The target is large ribosomal subunit protein uL24 from Myxococcota: MAQRIKVGDEVIVISGVDKGKRGKVTRVLLDKNRVVVEGVNQVKRHLKATQAGPGGILEVEAPLSASNVMPVDPETGKPTRIKFQTKDGKKERIAKSGAALPTPQE

The starting binder is a nanobody (VHH), numbered sequentially along its chain: ELQLVESGGGLVQAGGSLTVSCAASGFIISKYTTHWSRQAPGKERELVATISSSGSTNYADTVKGRFTISRDNAKNTLYLQMNSLKPEDTAMYYCARVMADDGITFYWGQGTQVTVSG

All structures and effects on binding described here are computed predictions, not laboratory measurements.

The first trial, Thr50Leu in the binder's CDR2, ranks lower than the starting design, which remains the parent sequence. Thr50 rests against target Leu58, so a more hydrophobic side chain is chemically plausible. However, the variant cannot be placed reliably on the target, and the contacts leave the drop unexplained.

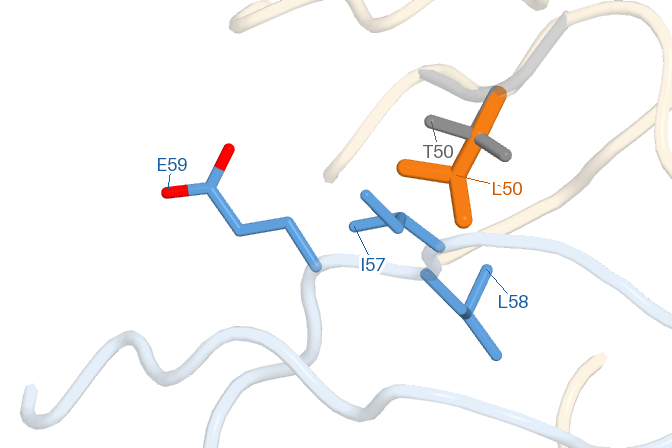
Thr50Leu is overlaid on the parent's pose near target Ile57, Leu58 and Glu59, with the old side chain gray, the new one orange and target residues blue. Dashes in these pictures mark polar contacts in a single prediction; the discussion ignores those that don't recur across predictions.

Ser53Arg, also in CDR2, has a negative predicted effect. Ser53 forms a hydrogen bond with target Glu61. Arginine could in principle pair with that carboxylate, but the variant has no dependable binding geometry. Its long side chain may fit poorly where a small hydroxyl suffices.

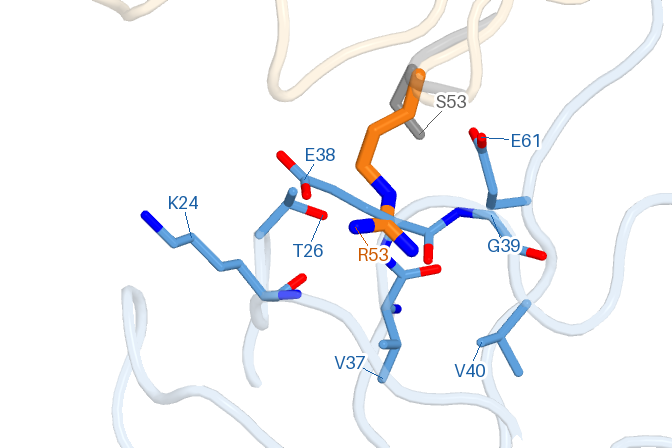
Ser53Arg is overlaid on the parent's pose, with target residues including Thr26, Glu38 and Glu61.

With Ser56Ile in CDR2, the ranking is essentially unchanged. Isoleucine lacks the hydroxyl that lets Ser56 bond to target Glu59, which suggests that this bond matters little, although the variant's placement is uncertain.

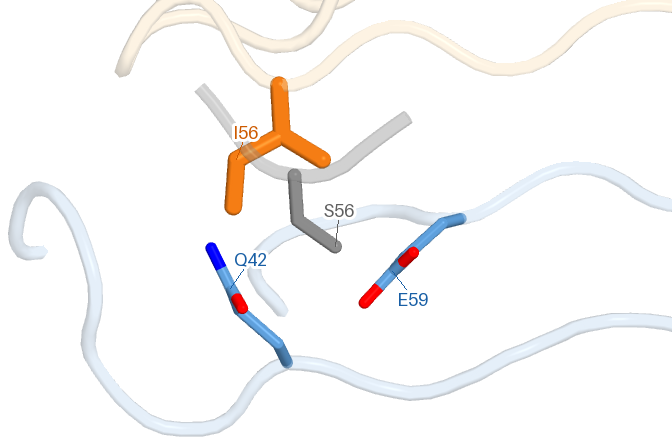
Ser56Ile is shown beside target Gln42 and Glu59.

The CDR1 substitution Lys31Gly ranks about level with the parent sequence. Lys31 lies against target Thr26, and glycine removes the side chain altogether. The new contacts cannot be assigned with confidence, but the lysine appears to contribute little.

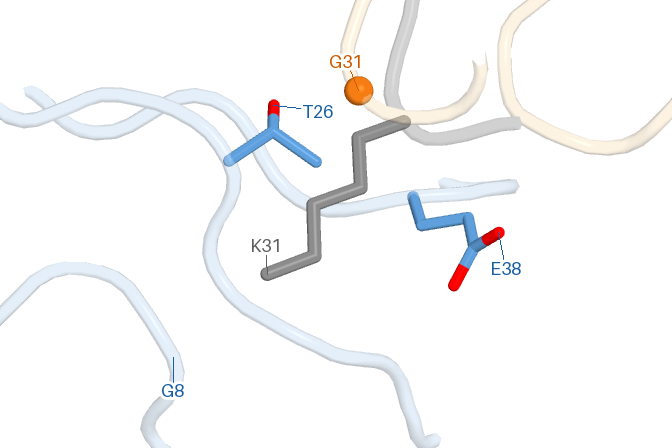
Lys31Gly is shown with target Gly8, Thr26 and Glu38.

For Phe106Leu in CDR3, the predicted effect is negative. Phe106 sits on a hydrophobic patch formed by target Leu47, Pro54 and Leu58. The smaller leucine may cover this patch less well, though there is no trustworthy model of the complex to confirm it.

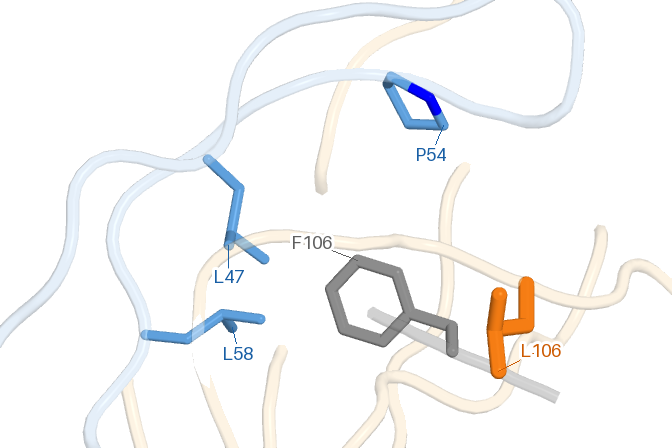
Phe106Leu appears with target Leu47, Pro54 and Leu58.

Thr33Tyr in CDR1 ranks lower. Thr33 touches target Val60, a pairing of two compact, branched side chains. The variant's position on the target is unresolved, so crowding by the aromatic ring is only a possible cause.

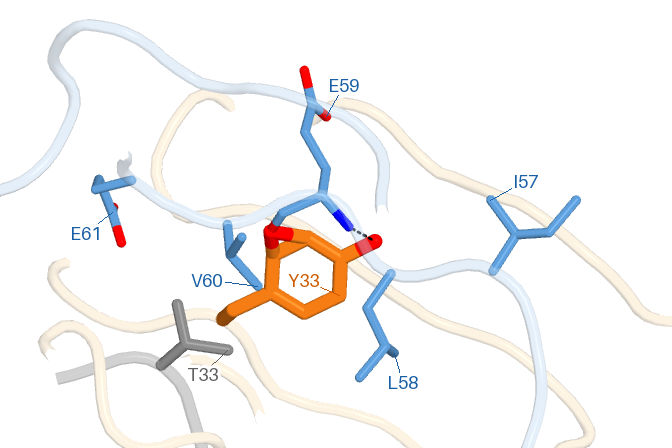
Thr33Tyr is shown along target Ile57 through Glu61.

The predicted effect of Ser56Asn in CDR2 is about neutral. Serine's hydrogen bond to target Glu59 gives way to marginal contact with Glu59 and Gln42. Elsewhere, binder Lys31 gains a salt bridge to target Glu38, while binder Tyr32 and Ile104 lose contact with target Arg27 and Leu47, respectively. As with isoleucine, the serine seems dispensable. The starting design is still the parent sequence.

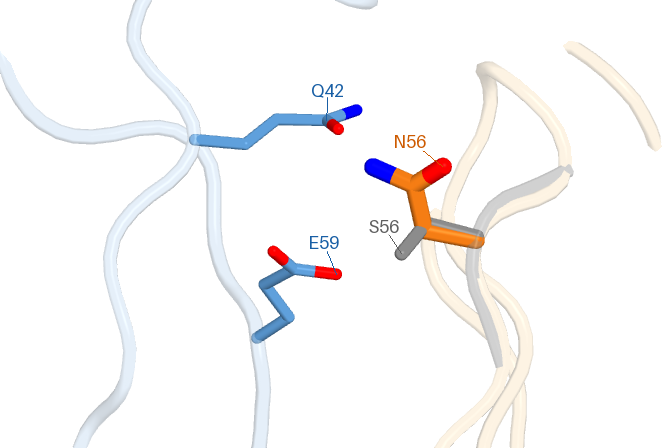
Ser56Asn is shown near target Gln42 and Glu59, with the parent overlaid on the variant's pose.

Ala100Tyr in CDR3 ranks far higher and becomes the parent sequence. Alanine only grazes target Arg27. Tyrosine makes a backbone hydrogen bond to that residue, forms a hydrogen bond with target Arg45, and lies across target Val60, Ala62 and Pro63. A broad ring with a polar tip probably suits this mix of nonpolar surface and arginine. Other contacts shift as well: binder Asp102 gains a salt bridge to target Lys32, binder Val98 and Ile104 take over from Thr50 against target Leu58, and Ile104 leaves target Leu47.

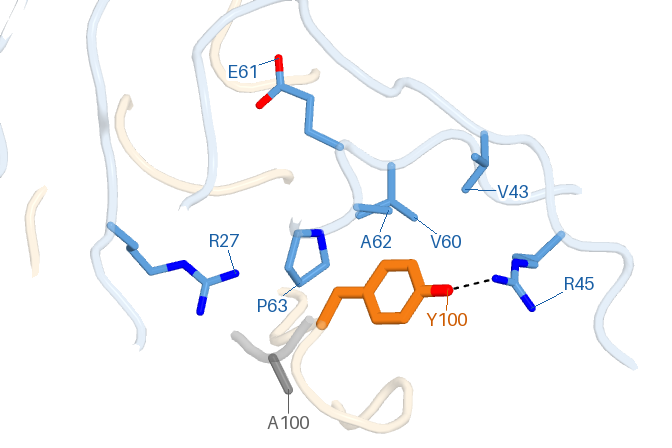
Ala100Tyr is shown among target residues including Arg27, Arg45, Val60, Ala62 and Pro63.

Tyr100Glu, made on this new parent sequence, has a strongly negative predicted effect. Glutamate loses the tyrosine's hydrogen bonds and packing, and only brushes target Arg27, Leu29 and Pro63. Gains elsewhere, including the return of binder Thr50 to target Leu58, do not compensate. Despite the nearby target arginines, a negative charge seems a poor replacement for the ring.

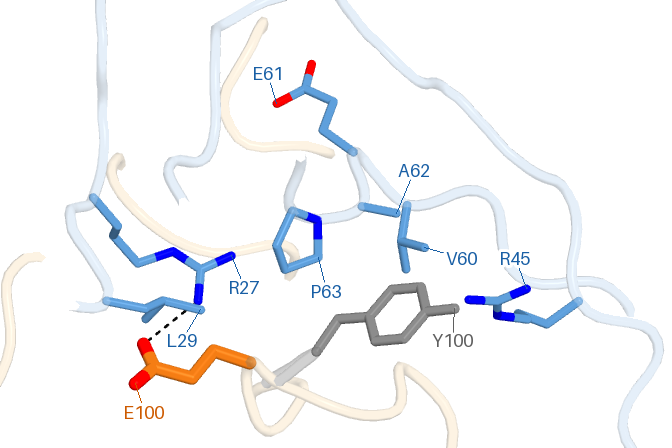
Tyr100Glu appears with target residues including Arg27, Leu29, Arg45 and Pro63.

The predicted effect of Ser52Leu in CDR2 is positive, and the substitution is carried forward alongside Tyr100. Serine scarcely reaches target Gln42 and Glu61, whereas leucine fits against both and against target Glu59 and Val60. Binder Ser54 also gains a backbone hydrogen bond to target Glu61. Glutamine and glutamate have nonpolar stems beneath their polar ends, and leucine probably fills space along them that serine leaves open.

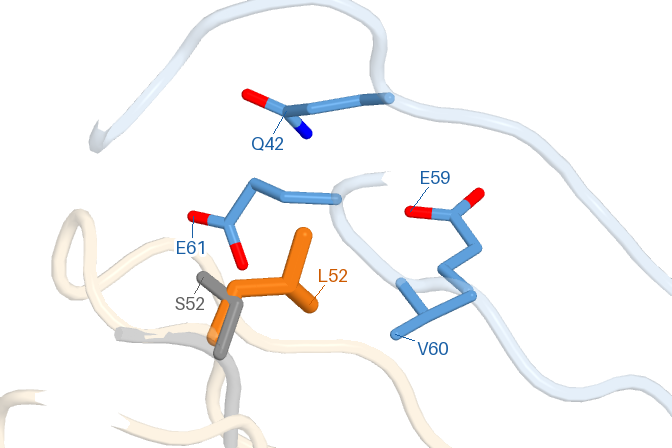
Ser52Leu is shown with target Gln42, Glu59, Val60 and Glu61.

Tyr100Ile ranks lower than the updated parent sequence. Isoleucine keeps contact with target Ala62 and Pro63 but gives up Val60 and the hydrogen bonds to Arg27 and Arg45. Target Glu61 loses a hydrogen bond with binder Thr33 and gains one with Ser54, while binder Asp101 leaves target Leu29. Hydrophobic packing apparently supplies only part of what tyrosine offers, with reach and hydrogen bonding likely providing the rest.

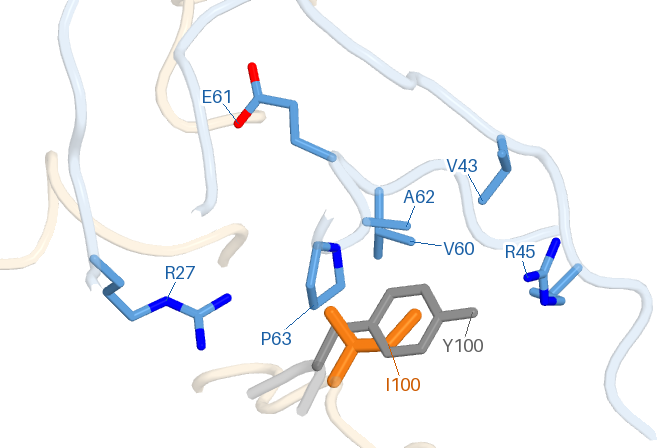
Tyr100Ile is drawn with target residues including Arg27, Arg45, Val60, Ala62 and Pro63.

Thr50His in CDR2 leaves the ranking about where it is and is not kept. In this parent sequence, Thr50 hardly meets target Leu58 and Glu59. Histidine contacts both and forms a hydrogen bond with the Glu59 backbone. Meanwhile, binder Thr33 loses its contacts with target Val60 and Glu61, and binder Phe106 separates from target Leu47, so the gains and losses may cancel.

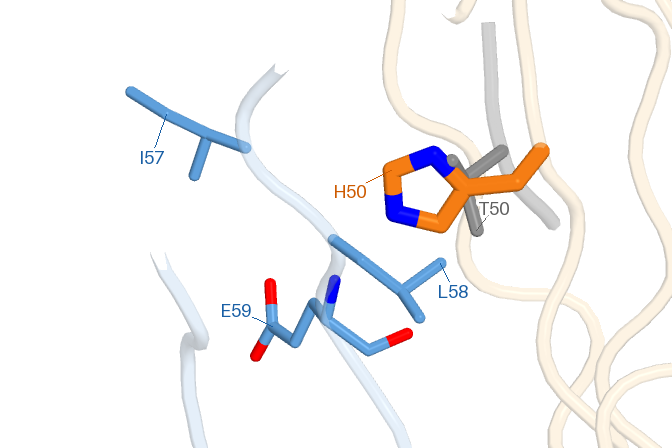
Thr50His is shown beside target Ile57, Leu58 and Glu59.

Leu52Asn has a negative predicted effect. Leucine spans target Gln42, Glu59, Val60 and Glu61, but asparagine retains only Glu61, and binder Phe106 loses target Leu47. The two side chains are similar in size, which suggests that nonpolar character matters at position 52.

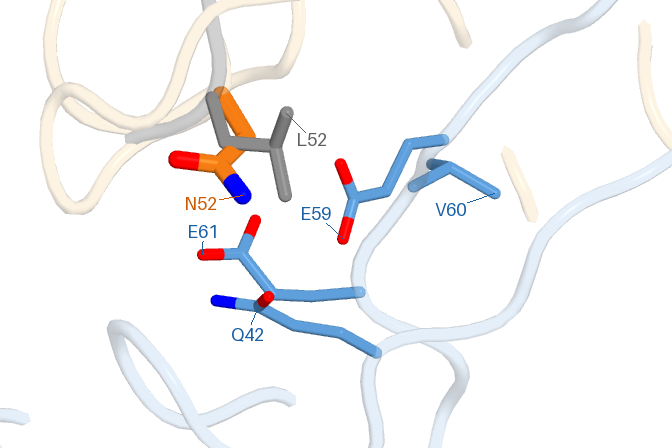
Leu52Asn appears with target Gln42, Glu59, Val60 and Glu61.

Lys31Tyr in CDR1 ranks higher and joins Leu52 and Tyr100 in the parent sequence. Tyrosine preserves lysine's contact with target Thr26, adds a backbone hydrogen bond to it, and extends to target Val7. Since glycine here makes little difference in the starting design, the benefit probably comes from what tyrosine adds rather than from removing a charge.

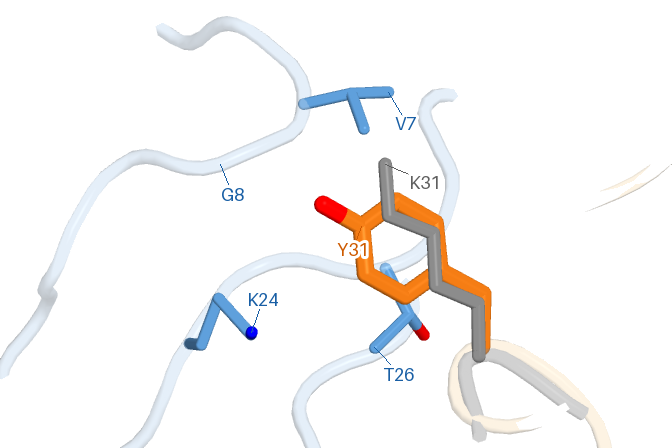
Lys31Tyr is shown with target Val7, Gly8, Lys24 and Thr26.

With Ser54Tyr in CDR2, the design ranks lower. Ser54 makes a backbone hydrogen bond to target Glu61. Tyrosine trades this for a hydrogen bond to target Gln42 and packing against target Glu38, Gly39, Gln42 and Glu61. The broader contact does not account for the drop, but losing the backbone bond or shielding acidic groups from water may be costly.

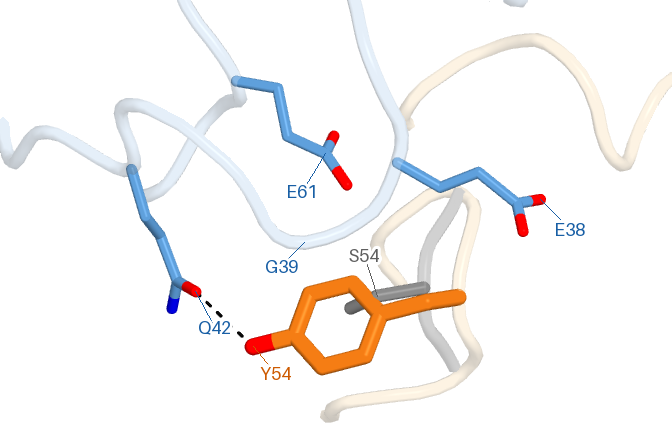
Ser54Tyr is drawn with target Glu38, Gly39, Gln42 and Glu61.

The CDR3 substitution Asp101Gln has no clear predicted effect. Aspartate's salt bridge with target Arg27 is replaced by glutamine resting on target Leu29. The two interactions may be of similar value, and Asp101 stays.

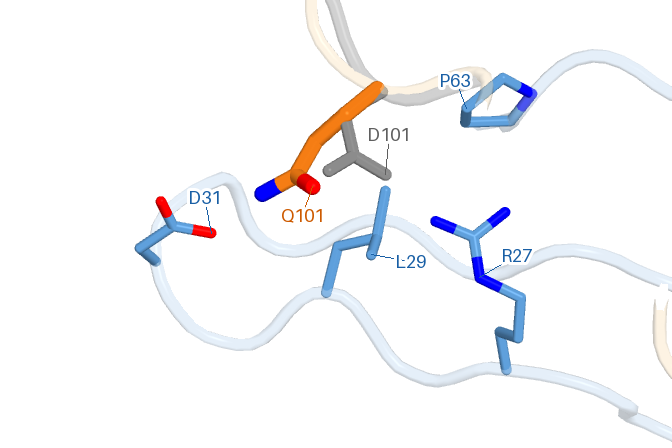
Asp101Gln is shown near target Arg27, Leu29, Asp31 and Pro63.

Thr33Tyr, now tried on the parent sequence carrying Tyr31, Leu52 and Tyr100, ranks far lower. Threonine touches target Val60 and forms a hydrogen bond with target Glu61. Tyrosine contacts both and bonds to the Glu61 backbone. However, binder Asn58 loses its hydrogen bond to target Glu59, and binder Val98 and Phe106 both come away from target Leu58. The ring's bulk probably disturbs the fit along this target strand, consistent with the earlier trial of the same substitution.

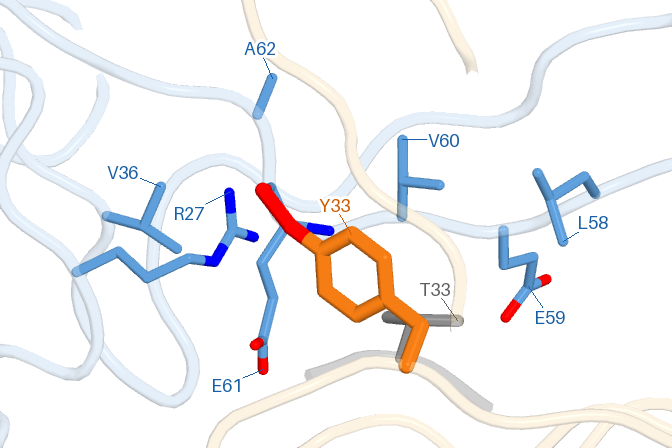
Thr33Tyr appears with target Arg27, Val36 and Leu58 through Ala62.

Asp101Asn ranks about the same as the parent sequence and is not retained. The salt bridge to target Arg27 becomes a hydrogen bond, and asparagine also touches target Leu29. Together with the glutamine trial, this suggests that position 101 does not need a negative charge.

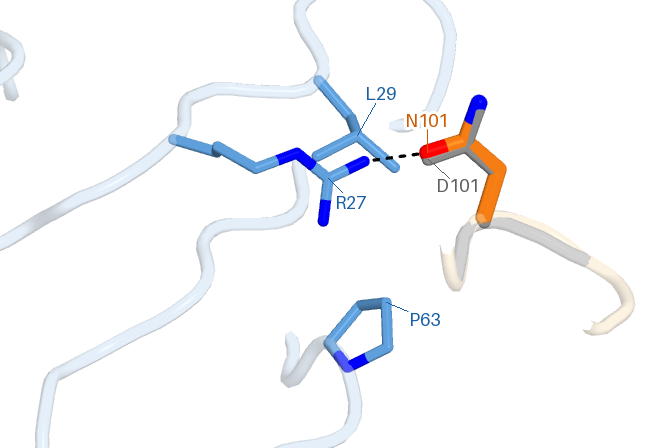
Asp101Asn is shown with target Arg27, Leu29 and Pro63.

For Asn58His in CDR2, the predicted effect is roughly neutral. Both residues lie against target Glu59 and form a hydrogen bond with it, so histidine appears to do the same job. The parent sequence keeps Asn58.

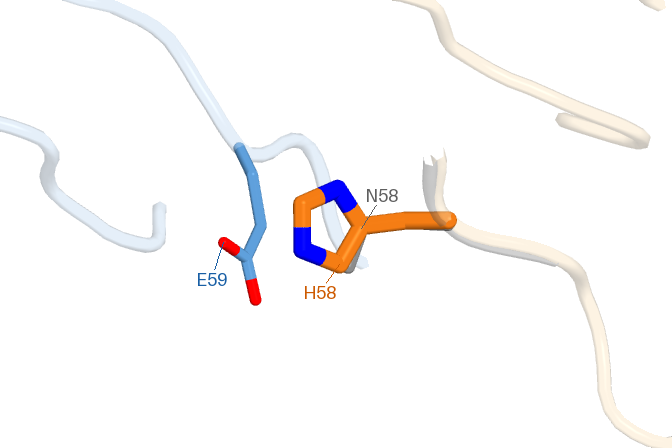
Asn58His is shown beside target Glu59.

The best design overall combines Lys31Tyr, Ser52Leu and Ala100Tyr, ranks far higher than the start, and has a confidently predicted interface: ELQLVESGGGLVQAGGSLTVSCAASGFIISYYTTHWSRQAPGKERELVATILSSGSTNYADTVKGRFTISRDNAKNTLYLQMNSLKPEDTAMYYCARVMYDDGITFYWGQGTQVTVSG

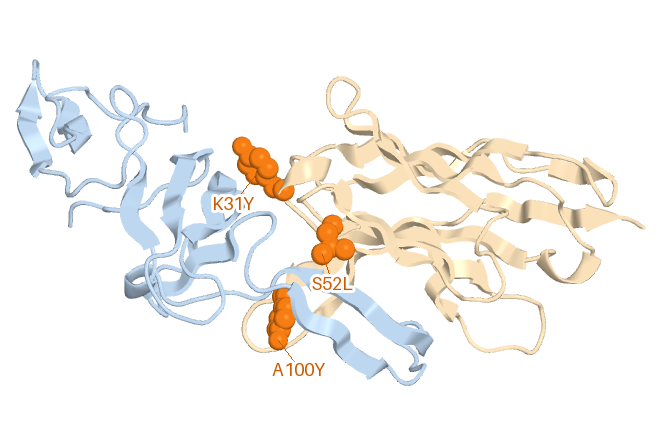
The whole final complex is shown with the target pale blue, the binder pale orange and the side chains that differ from the start as orange spheres.

The predictions favor a binder that fits closely along target Gly55 through Pro63 and extends its packing to neighboring residues. The largest gain comes from tyrosine at binder position 100, which covers target Val60, Ala62 and Pro63 while bonding to Arg27 and Arg45. Position 52 favors nonpolar leucine against target Gln42 and Glu59 through Glu61, and position 31 favors tyrosine against target Val7 and Thr26. At position 106, phenylalanine is preferred to leucine over target Leu47, Pro54 and Leu58. The modelled interface also includes contacts that no trial tests directly: backbone hydrogen bonds from binder framework residues Arg45 and Leu47 to target Gly55, and salt bridges from binder Asp102 to target Lys32 and Arg34.

Around target Glu61, the predictions favor keeping the binder's small polar residues Thr33, Ser53 and Ser54. They disfavor tyrosine at 33 or 54, arginine at 53, leucine at 50, asparagine at 52, and isoleucine or especially glutamate at 100. Binder positions 56, 58 and 101 tolerate the substitutions tried without benefiting from them. Added bulk is expected to help where it reaches uncovered target surface while preserving the fit along the target strand.